Client: A leucine on a target helix meets several binder side chains at once. The target is a Tox-PL-2 domain-containing protein from Cyanophyceae, possibly just one domain of it, and the design is an 87-residue minibinder.

Target sequence: MDQIDQQELRQQITSIASRFGDFECEPCADAIEKFLRQQGISGKRIKLYTGSALGLYGNIFHDGLERNISTNGRHQGVIVELDGQEIVFDNIHHEGVERTKWLLNFHCSALDMGGSFHRTEITF

Starting binder: MITIQELKEELMELTLMYFEYRGMYELYDEAKKKLEEFLKSTDLEEDFKILKKVKKLVENYKDEEVIKFIKRLFKAYIALLKEILSQ

Backbone model:
Amino acid sequence: MDQIDQQELRQQITSIASRFGDFECEPCADAIEKFLRQQGISGKRIKLYTGSALGLYGNIFHDGLERNISTNGRHQGVIVELDGQEIVFDNIHHEGVERTKWLLNFHCSALDMGGSFHRTEITF
Amino acid sequence: MITIQELKEELMELTLMYFEYRGMYELYDEAKKKLEEFLKSTDLEEDFKILKKVKKLVENYKDEEVIKFIKRLFKAYIALLKEILSQ
Repeated sequence: MDQIDQQELRQQITSIASRFGDFECEPCADAIEKFLRQQGISGKRIKLYTGSALGLYGNIFHDGLERNISTNGRHQGVIVELDGQEIVFDNIHHEGVERTKWLLNFHCSALDMGGSFHRTEITF
Repeated sequence: MITIQELKEELMELTLMYFEYRGMYELYDEAKKKLEEFLKSTDLEEDFKILKKVKKLVENYKDEEVIKFIKRLFKAYIALLKEILSQ
């Protein structure tokens, strides 16, 4: 895919993701995946889970925004390879963020005693 | 949905578990005294005042990771409290 085509693709995904706000991670990811499948473009669904949807384990905090972006312990986005990098789009990062930087934003304080997020990536 | 009292109990539990995990036993003892008052309180304004005191206590230990933990945990508490109250 040419660089111009990848810039256009990024703008199209951004436009789709921009329709979604806080607490809408699944419908956002669904819409992006649907679009990519229609274009014949492969990607990955990336999902984070704290291990519990209850109480403070249900909270996911975003360091960059300094606010909570989930109360059910789950968050997800769509990974697309753009210009040799894995870029993640979600209902928070409409224009996409490099995968490593995306992962560094999310915390759950209930996991800070040796725990970690469950993470799954599913290619489509 | 958990109750406000259950949320307050969880907040105290996680706070103290973290201090124990970090081996910060003096901080654990000092925070426990304040958080026991927090659990008995039924006034949200008093609750926030007590949590401010715990934040200040933690800041005096000047451990950046502990300060980050408290910031995130207490913001999580506030967010979930707001969700419960909005029902």

Consultant: That is the target's Leu56. The binder's first helix lies across it and reaches the target's Met113, while the fourth helix faces the target's Phe61, Asn68 and Ser109. Every structure and binding effect here is inferred by computation, not observed.

Client: What do Ile2 to Gln and Tyr77 to Glu do to the binder?

Consultant: Computed binding goes down. Gln2 still touches the target's Gly55, and position 77 only grazes its Leu56 either way. However, binder Leu7 loses Leu56, and binder Leu73 loses a backbone hydrogen bond to the target's Ser109. More polar side chains may unsettle this hydrophobic contact. The starting design remains the current lead.

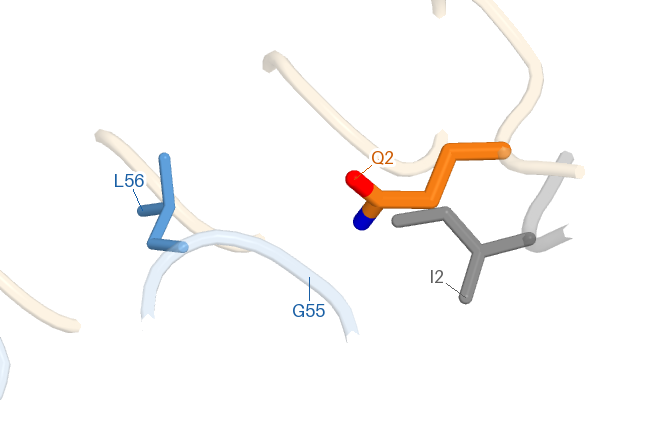
Ile2 to Gln beside target Gly55 and Leu56, with the old side chain gray, the new one orange and target residues blue. These views use one predicted model apiece and draw its polar contacts as dashes; the text counts only contacts that most of the models share.

Client: How about Phe69 to Tyr with Leu73 to Val?

Consultant: Predicted binding is about the same, so neither edit is kept. Tyr69 still packs against the target's Ser109 and Asp112 and adds a hydrogen bond to the Ser109 backbone. Val73 touches Ser109 but lacks the backbone bond Leu73 makes. Gain and loss may cancel.

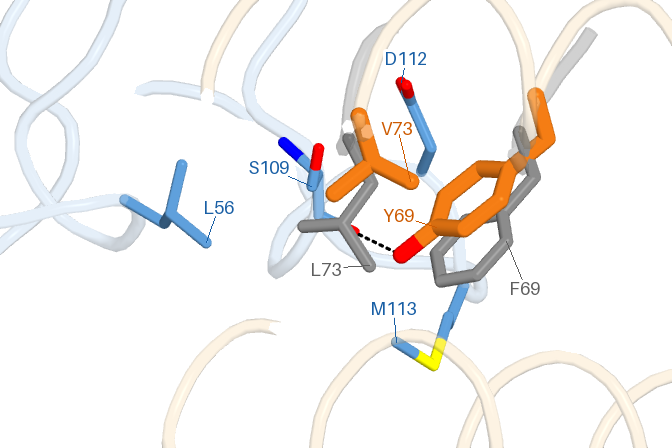
Phe69 to Tyr and Leu73 to Val near target Ser109 and Asp112.

Client: And Glu10 to Ala with Leu14 to Trp?

Consultant: This mutant is predicted to bind far worse, with no reliable bound arrangement, and is dropped. In the current lead, Glu10 hydrogen-bonds to the target's Leu56 backbone, and Leu14 sits against its Leu56 and Ala110. Alanine cannot make that side-chain bond, and tryptophan may be too bulky.

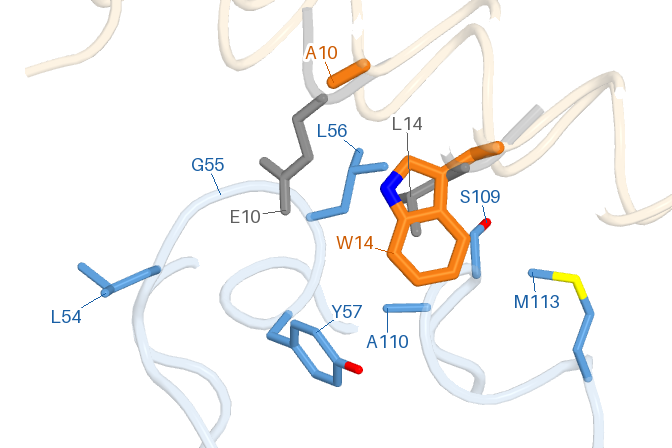
Glu10 to Ala and Leu14 to Trp around target Leu56, Tyr57 and Ala110.

Client: Suppose the edits are Leu7 to Lys and Ala79 to Lys?

Consultant: Computed binding falls steeply, and no dependable complex emerges, so both are discarded. Binder Leu7 normally rests on the target's Leu56, and Ala79 on its Asn68. A charge against that leucine is a plausible penalty, though the two lysines cannot be judged separately.

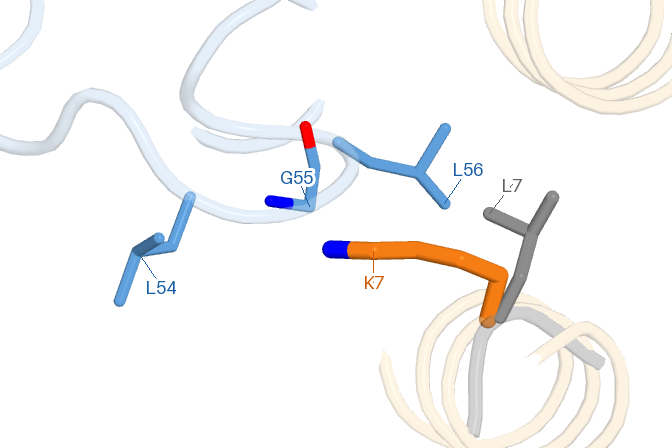
Leu7 to Lys, overlaid on the earlier design's pose, near target Gly55 and Leu56.

Client: What about Tyr18 to Gly and Leu80 to Met?

Consultant: The pair is predicted to weaken binding and is not kept. Binder Tyr18 covers the target's Asp112 and Met113, whereas glycine hardly reaches Met113 and tends to destabilize helices. Met80 keeps the target's Gly55 and adds its Thr71, apparently too little compensation.

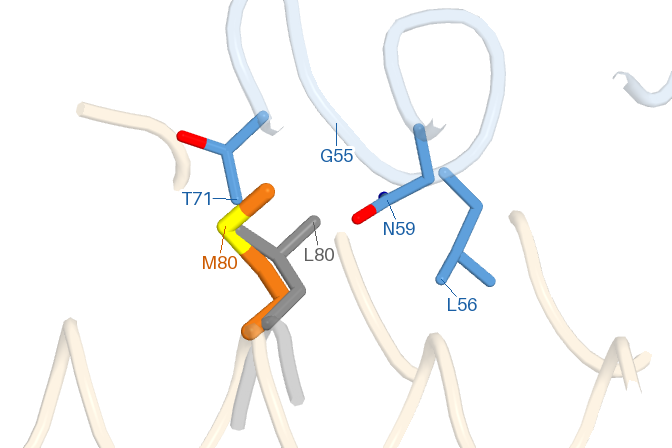
Leu80 to Met near target Gly55 and Thr71.

Client: Tyr18 to Ile, together with Lys75 to Asn?

Consultant: Predicted binding is much worse, and the current lead stands. Ile18 preserves the contacts with the target's Asp112 and Met113. Asn75 keeps its Phe61 and Asn68 contacts but loses lysine's hydrogen bond to the Glu66 backbone, perhaps for lack of reach. Binder contacts with the target's Ser109 and Ala110 also thin out.

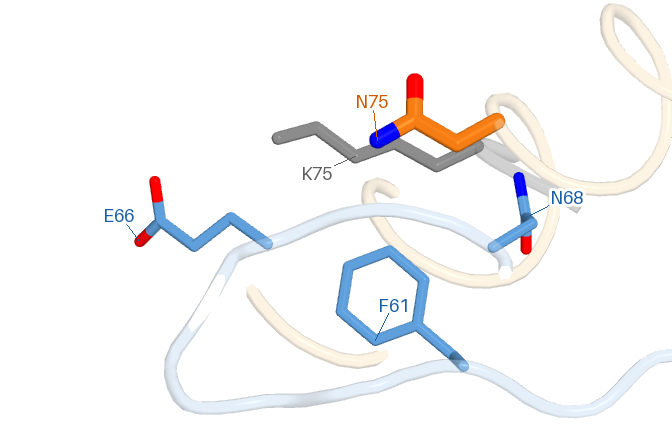
Lys75 to Asn beside target Phe61, Glu66 and Asn68.

Client: What happens with Glu10 to Leu and Leu80 to Pro?

Consultant: Computed binding drops sharply, without a trustworthy pose, so neither stays. Leucine cannot replace Glu10's hydrogen bond to the target's Leu56 backbone. Proline, where Leu80 meets the target's Gly55, probably distorts the binder's fourth helix. Either could suffice.

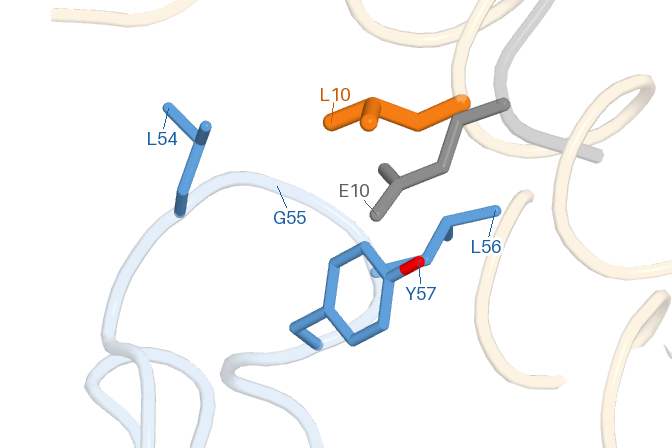
Glu10 to Leu near target Gly55 and Leu56.

Client: And Met17 to Phe with Tyr21 to Leu?

Consultant: The mutant is predicted to bind much worse and is set aside. Both binder positions touch the target's Met113 before and after, so the contacts do not explain the drop.

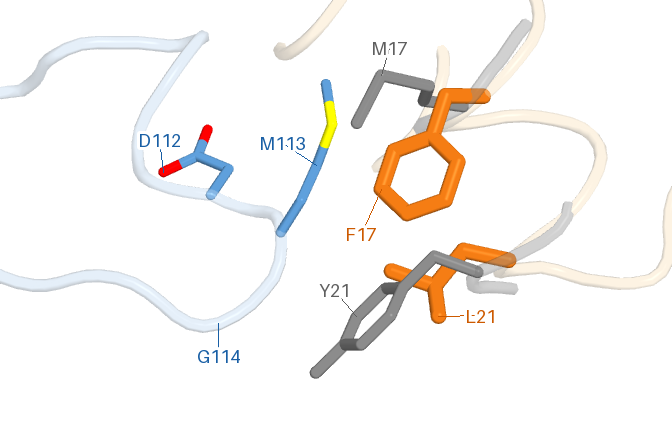
Met17 to Phe and Tyr21 to Leu around target Met113.

Client: How do Glu10 to Gln and Leu14 to Ile fare?

Consultant: Computed binding goes up, and this mutant becomes the current lead. Gln10 hydrogen-bonds to the target's backbone at Leu54 as well as Leu56, and packs against its Tyr57. Unlike glutamate, an amide can both donate and accept hydrogen bonds, which may suit exposed backbone. Ile14 keeps the target's Leu56 and Ala110 and adds Tyr57 and Ser109. Binder Glu13 also gains a hydrogen bond to Tyr57, although binder Leu73 loses its bond to Ser109. The credit belongs to the pair.

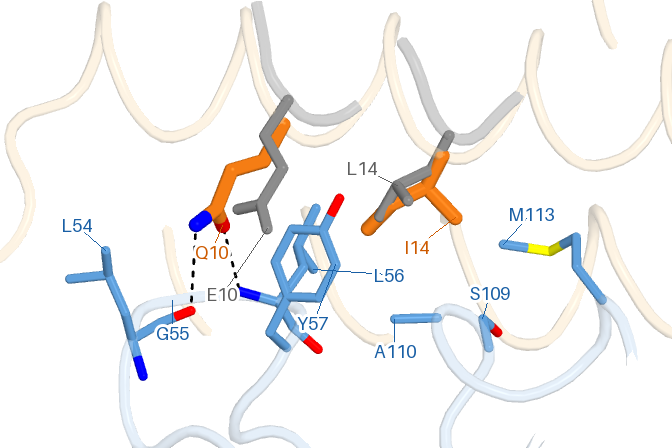
Glu10 to Gln and Leu14 to Ile among target Leu54, Leu56, Tyr57 and Ala110.

Client: From there, Met17 to Val and Glu83 to Gln?

Consultant: These are predicted to weaken binding greatly and are rejected. Val17 still meets the target's Met113, and position 83 merely brushes its Thr71 either way. Yet binder Gln10, Ile14 and Tyr18 lose packing against target Leu56, Ser109 and Asp112, respectively. Short, branched valine may shift how the first helix sits.

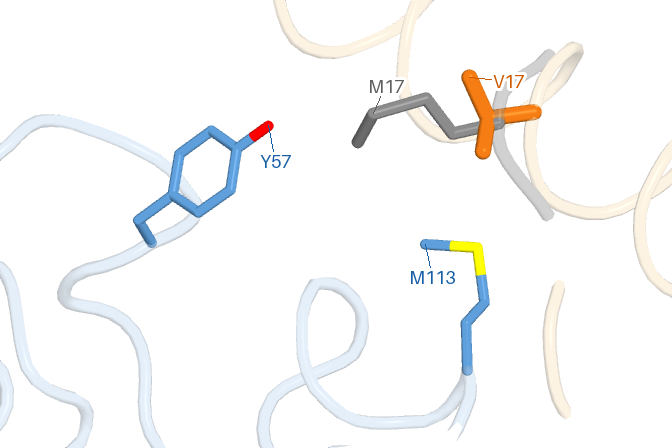
Met17 to Val near target Tyr57 and Met113.

Client: What of Ile14 to Val with Glu83 to Met?

Consultant: Computed binding goes down, leaving the current lead in place. Val14 holds the target's Tyr57 and Ala110 but loses Leu56 and Ser109, suggesting that isoleucine's extra carbon helps fill the space. Met83 gains packing on the target's Thr71, without rescuing the mutant.

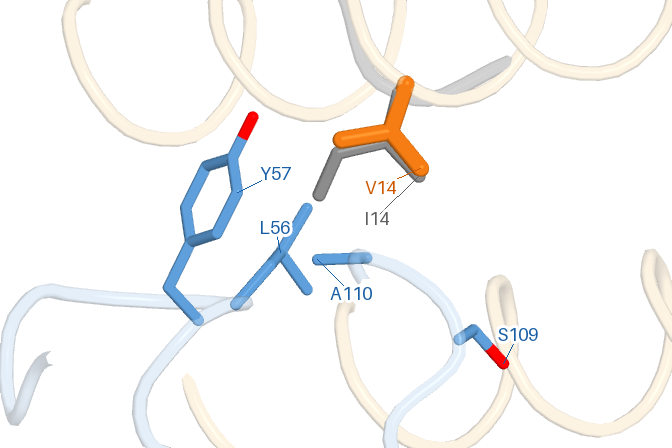
Ile14 to Val among target Leu56, Tyr57, Ser109 and Ala110.

Client: And Ile70 to Tyr with Ala79 to Leu?

Consultant: This mutant is predicted to bind better, and both edits join the current lead. Ala79 scarcely reaches the target's Asn68 in the preceding lead, while the larger leucine packs against it. Position 70 has no consistent target contact either way, so Leu79 is the likelier contributor, though Tyr70 could act through the binder's fold. The gain comes despite binder Leu11 losing the target's Leu56, and binder Lys75 losing a salt bridge to its Glu66.

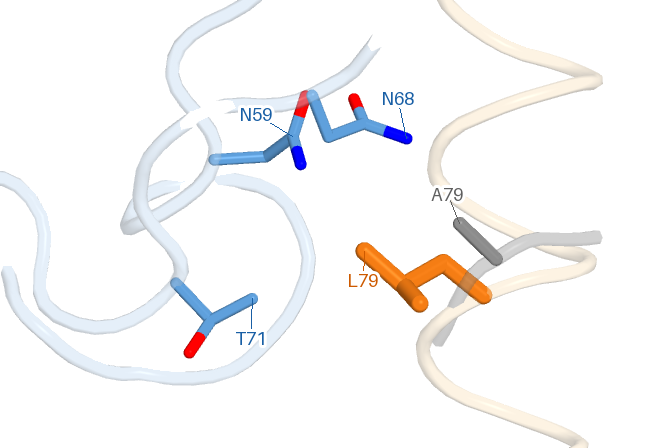
Ala79 to Leu near target Asn59, Asn68 and Thr71.

Client: What about Gln10 to Glu with Met17 to Lys?

Consultant: Computed binding is essentially unchanged, so the current lead stays. Glu10 gives up the hydrogen bond to the target's Leu54 but keeps the one to Leu56, hinting that the extra bond is dispensable. Lys17 still packs on the target's Met113, perhaps because its long, flexible stem resembles methionine.

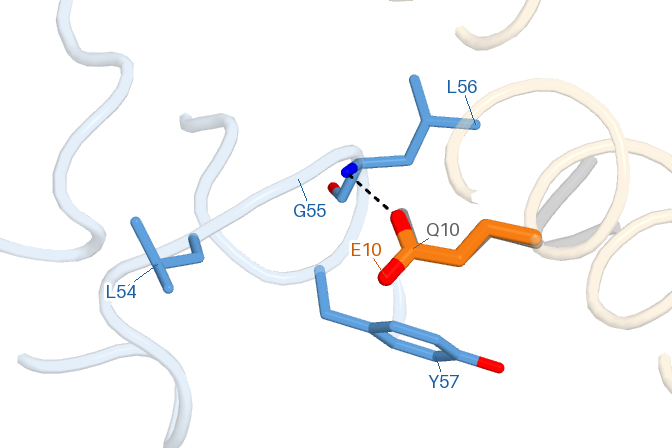
Gln10 to Glu beside target Leu54, Leu56 and Tyr57.

Client: Phe69 to Gly and Arg72 to Ser?

Consultant: Predicted binding is far weaker, with no convincing placement on the target, and both are dropped. Binder Phe69 covers the target's Ser109 and Asp112. Arg72 lies against its Phe61 and His107 and forms a salt bridge with Asp63. Such small replacements probably strip away both the packing and the charge pairing.

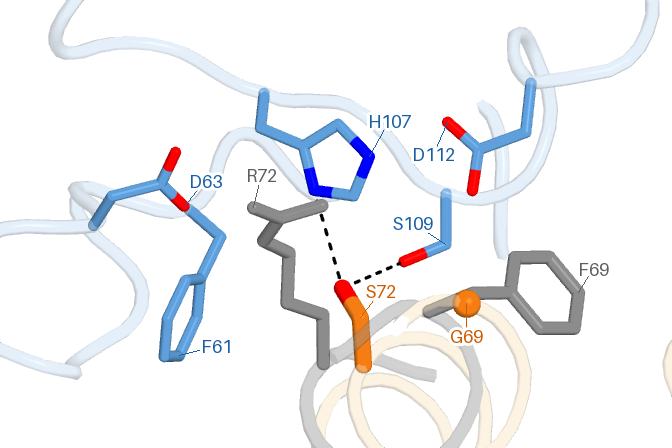
Phe69 to Gly and Arg72 to Ser near target Phe61, Asp63, His107 and Ser109.

Client: How about Leu79 to Met with Leu80 to Glu?

Consultant: The mutant is predicted to bind about as well as the current lead and is not adopted. Met79 extends beyond the target's Asn68 to its Phe23 and Thr71. Glu80 keeps the target's Gly55 but loses leucine's contacts with Leu56 and Thr71. Packing gained at one position may offset packing lost next door.

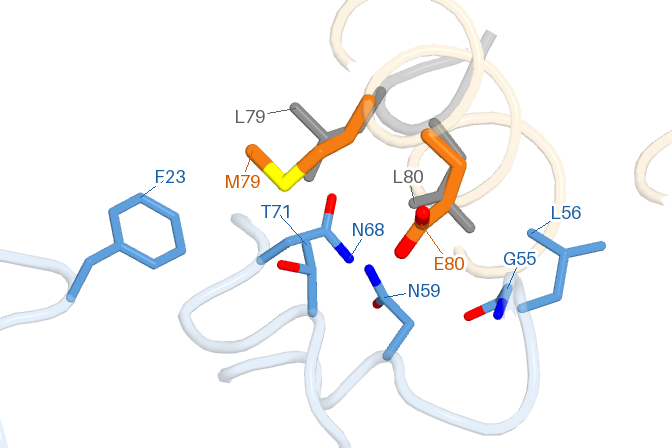
Leu79 to Met and Leu80 to Glu near target Phe23, Gly55, Asn68 and Thr71.

Client: And Glu13 to Pro with Ala76 to Leu?

Consultant: Computed binding plunges, no credible pose is found, and neither edit survives. Proline cannot make Glu13's hydrogen bond to the target's Tyr57 and may kink the binder's first helix. Ala76 sits against the target's Asn59, where leucine may not fit.

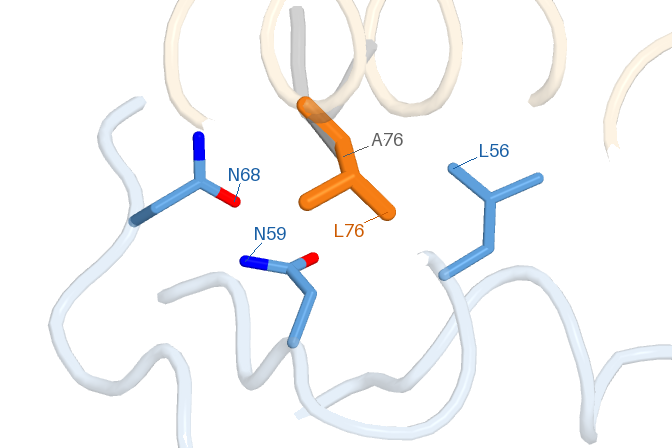
Ala76 to Leu near target Leu56, Asn59 and Asn68.

Client: What do Leu11 to Met and Arg72 to Tyr do?

Consultant: They are predicted to weaken binding severely, so the current lead holds. Met11 packs on the target's Leu56, which Leu11 only skims. Tyr72 keeps the target's Phe61 but loses His107 and the salt bridge to Asp63. Binder Lys68 pairs with Asp63 instead, apparently an inadequate substitute for arginine.

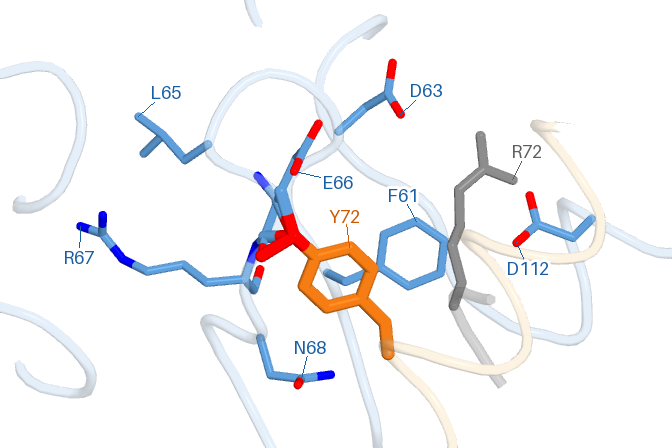
Arg72 to Tyr near target Phe61 and Asp63.

Client: Which design comes out best overall, and what does this target want?

Consultant: The best carries Glu10 to Gln, Leu14 to Ile, Ile70 to Tyr and Ala79 to Leu. It is predicted to bind better than the start, with a confidently modelled interface.

Final binder: MITIQELKEQLMEITLMYFEYRGMYELYDEAKKKLEEFLKSTDLEEDFKILKKVKKLVENYKDEEVIKFYKRLFKAYILLLKEILSQ

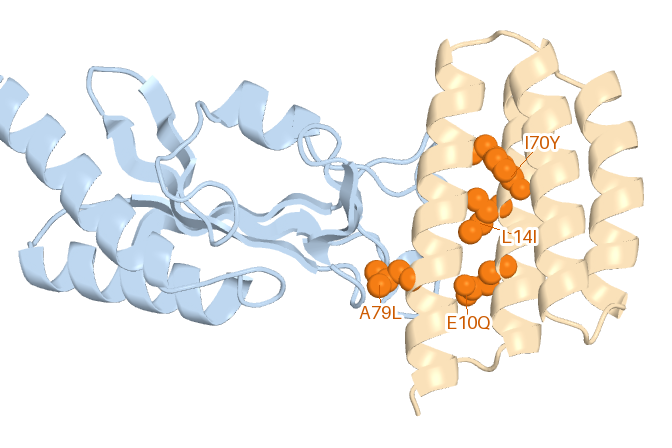
The final complex, with the target pale blue, the binder pale orange and side chains differing from the start as orange spheres.

Consultant: The predictions favor hydrophobic cover around the target's Leu56, including binder Leu7 and Ile14, with Gln or Glu at binder position 10 to hydrogen-bond to the target's backbone. Binder Glu13 engages the target's Tyr57. Around its Met113, they favor a long, flexible side chain at binder position 17 and the tyrosines at 18 and 21.

On the binder's fourth helix, they favor an aromatic at 69 over the target's Ser109, arginine at 72 for its Asp63, lysine at 75 for its Glu66 backbone, a small residue at 76, and Leu or Met at 79 against its Asn68. Because the edits come in pairs, each preference is an inference. The predictions argue against helix prolines, glycine in place of contacting aromatics, lysine at position 7, tryptophan or valine at 14, and removing the polar group at 10 or the positive charge at 72.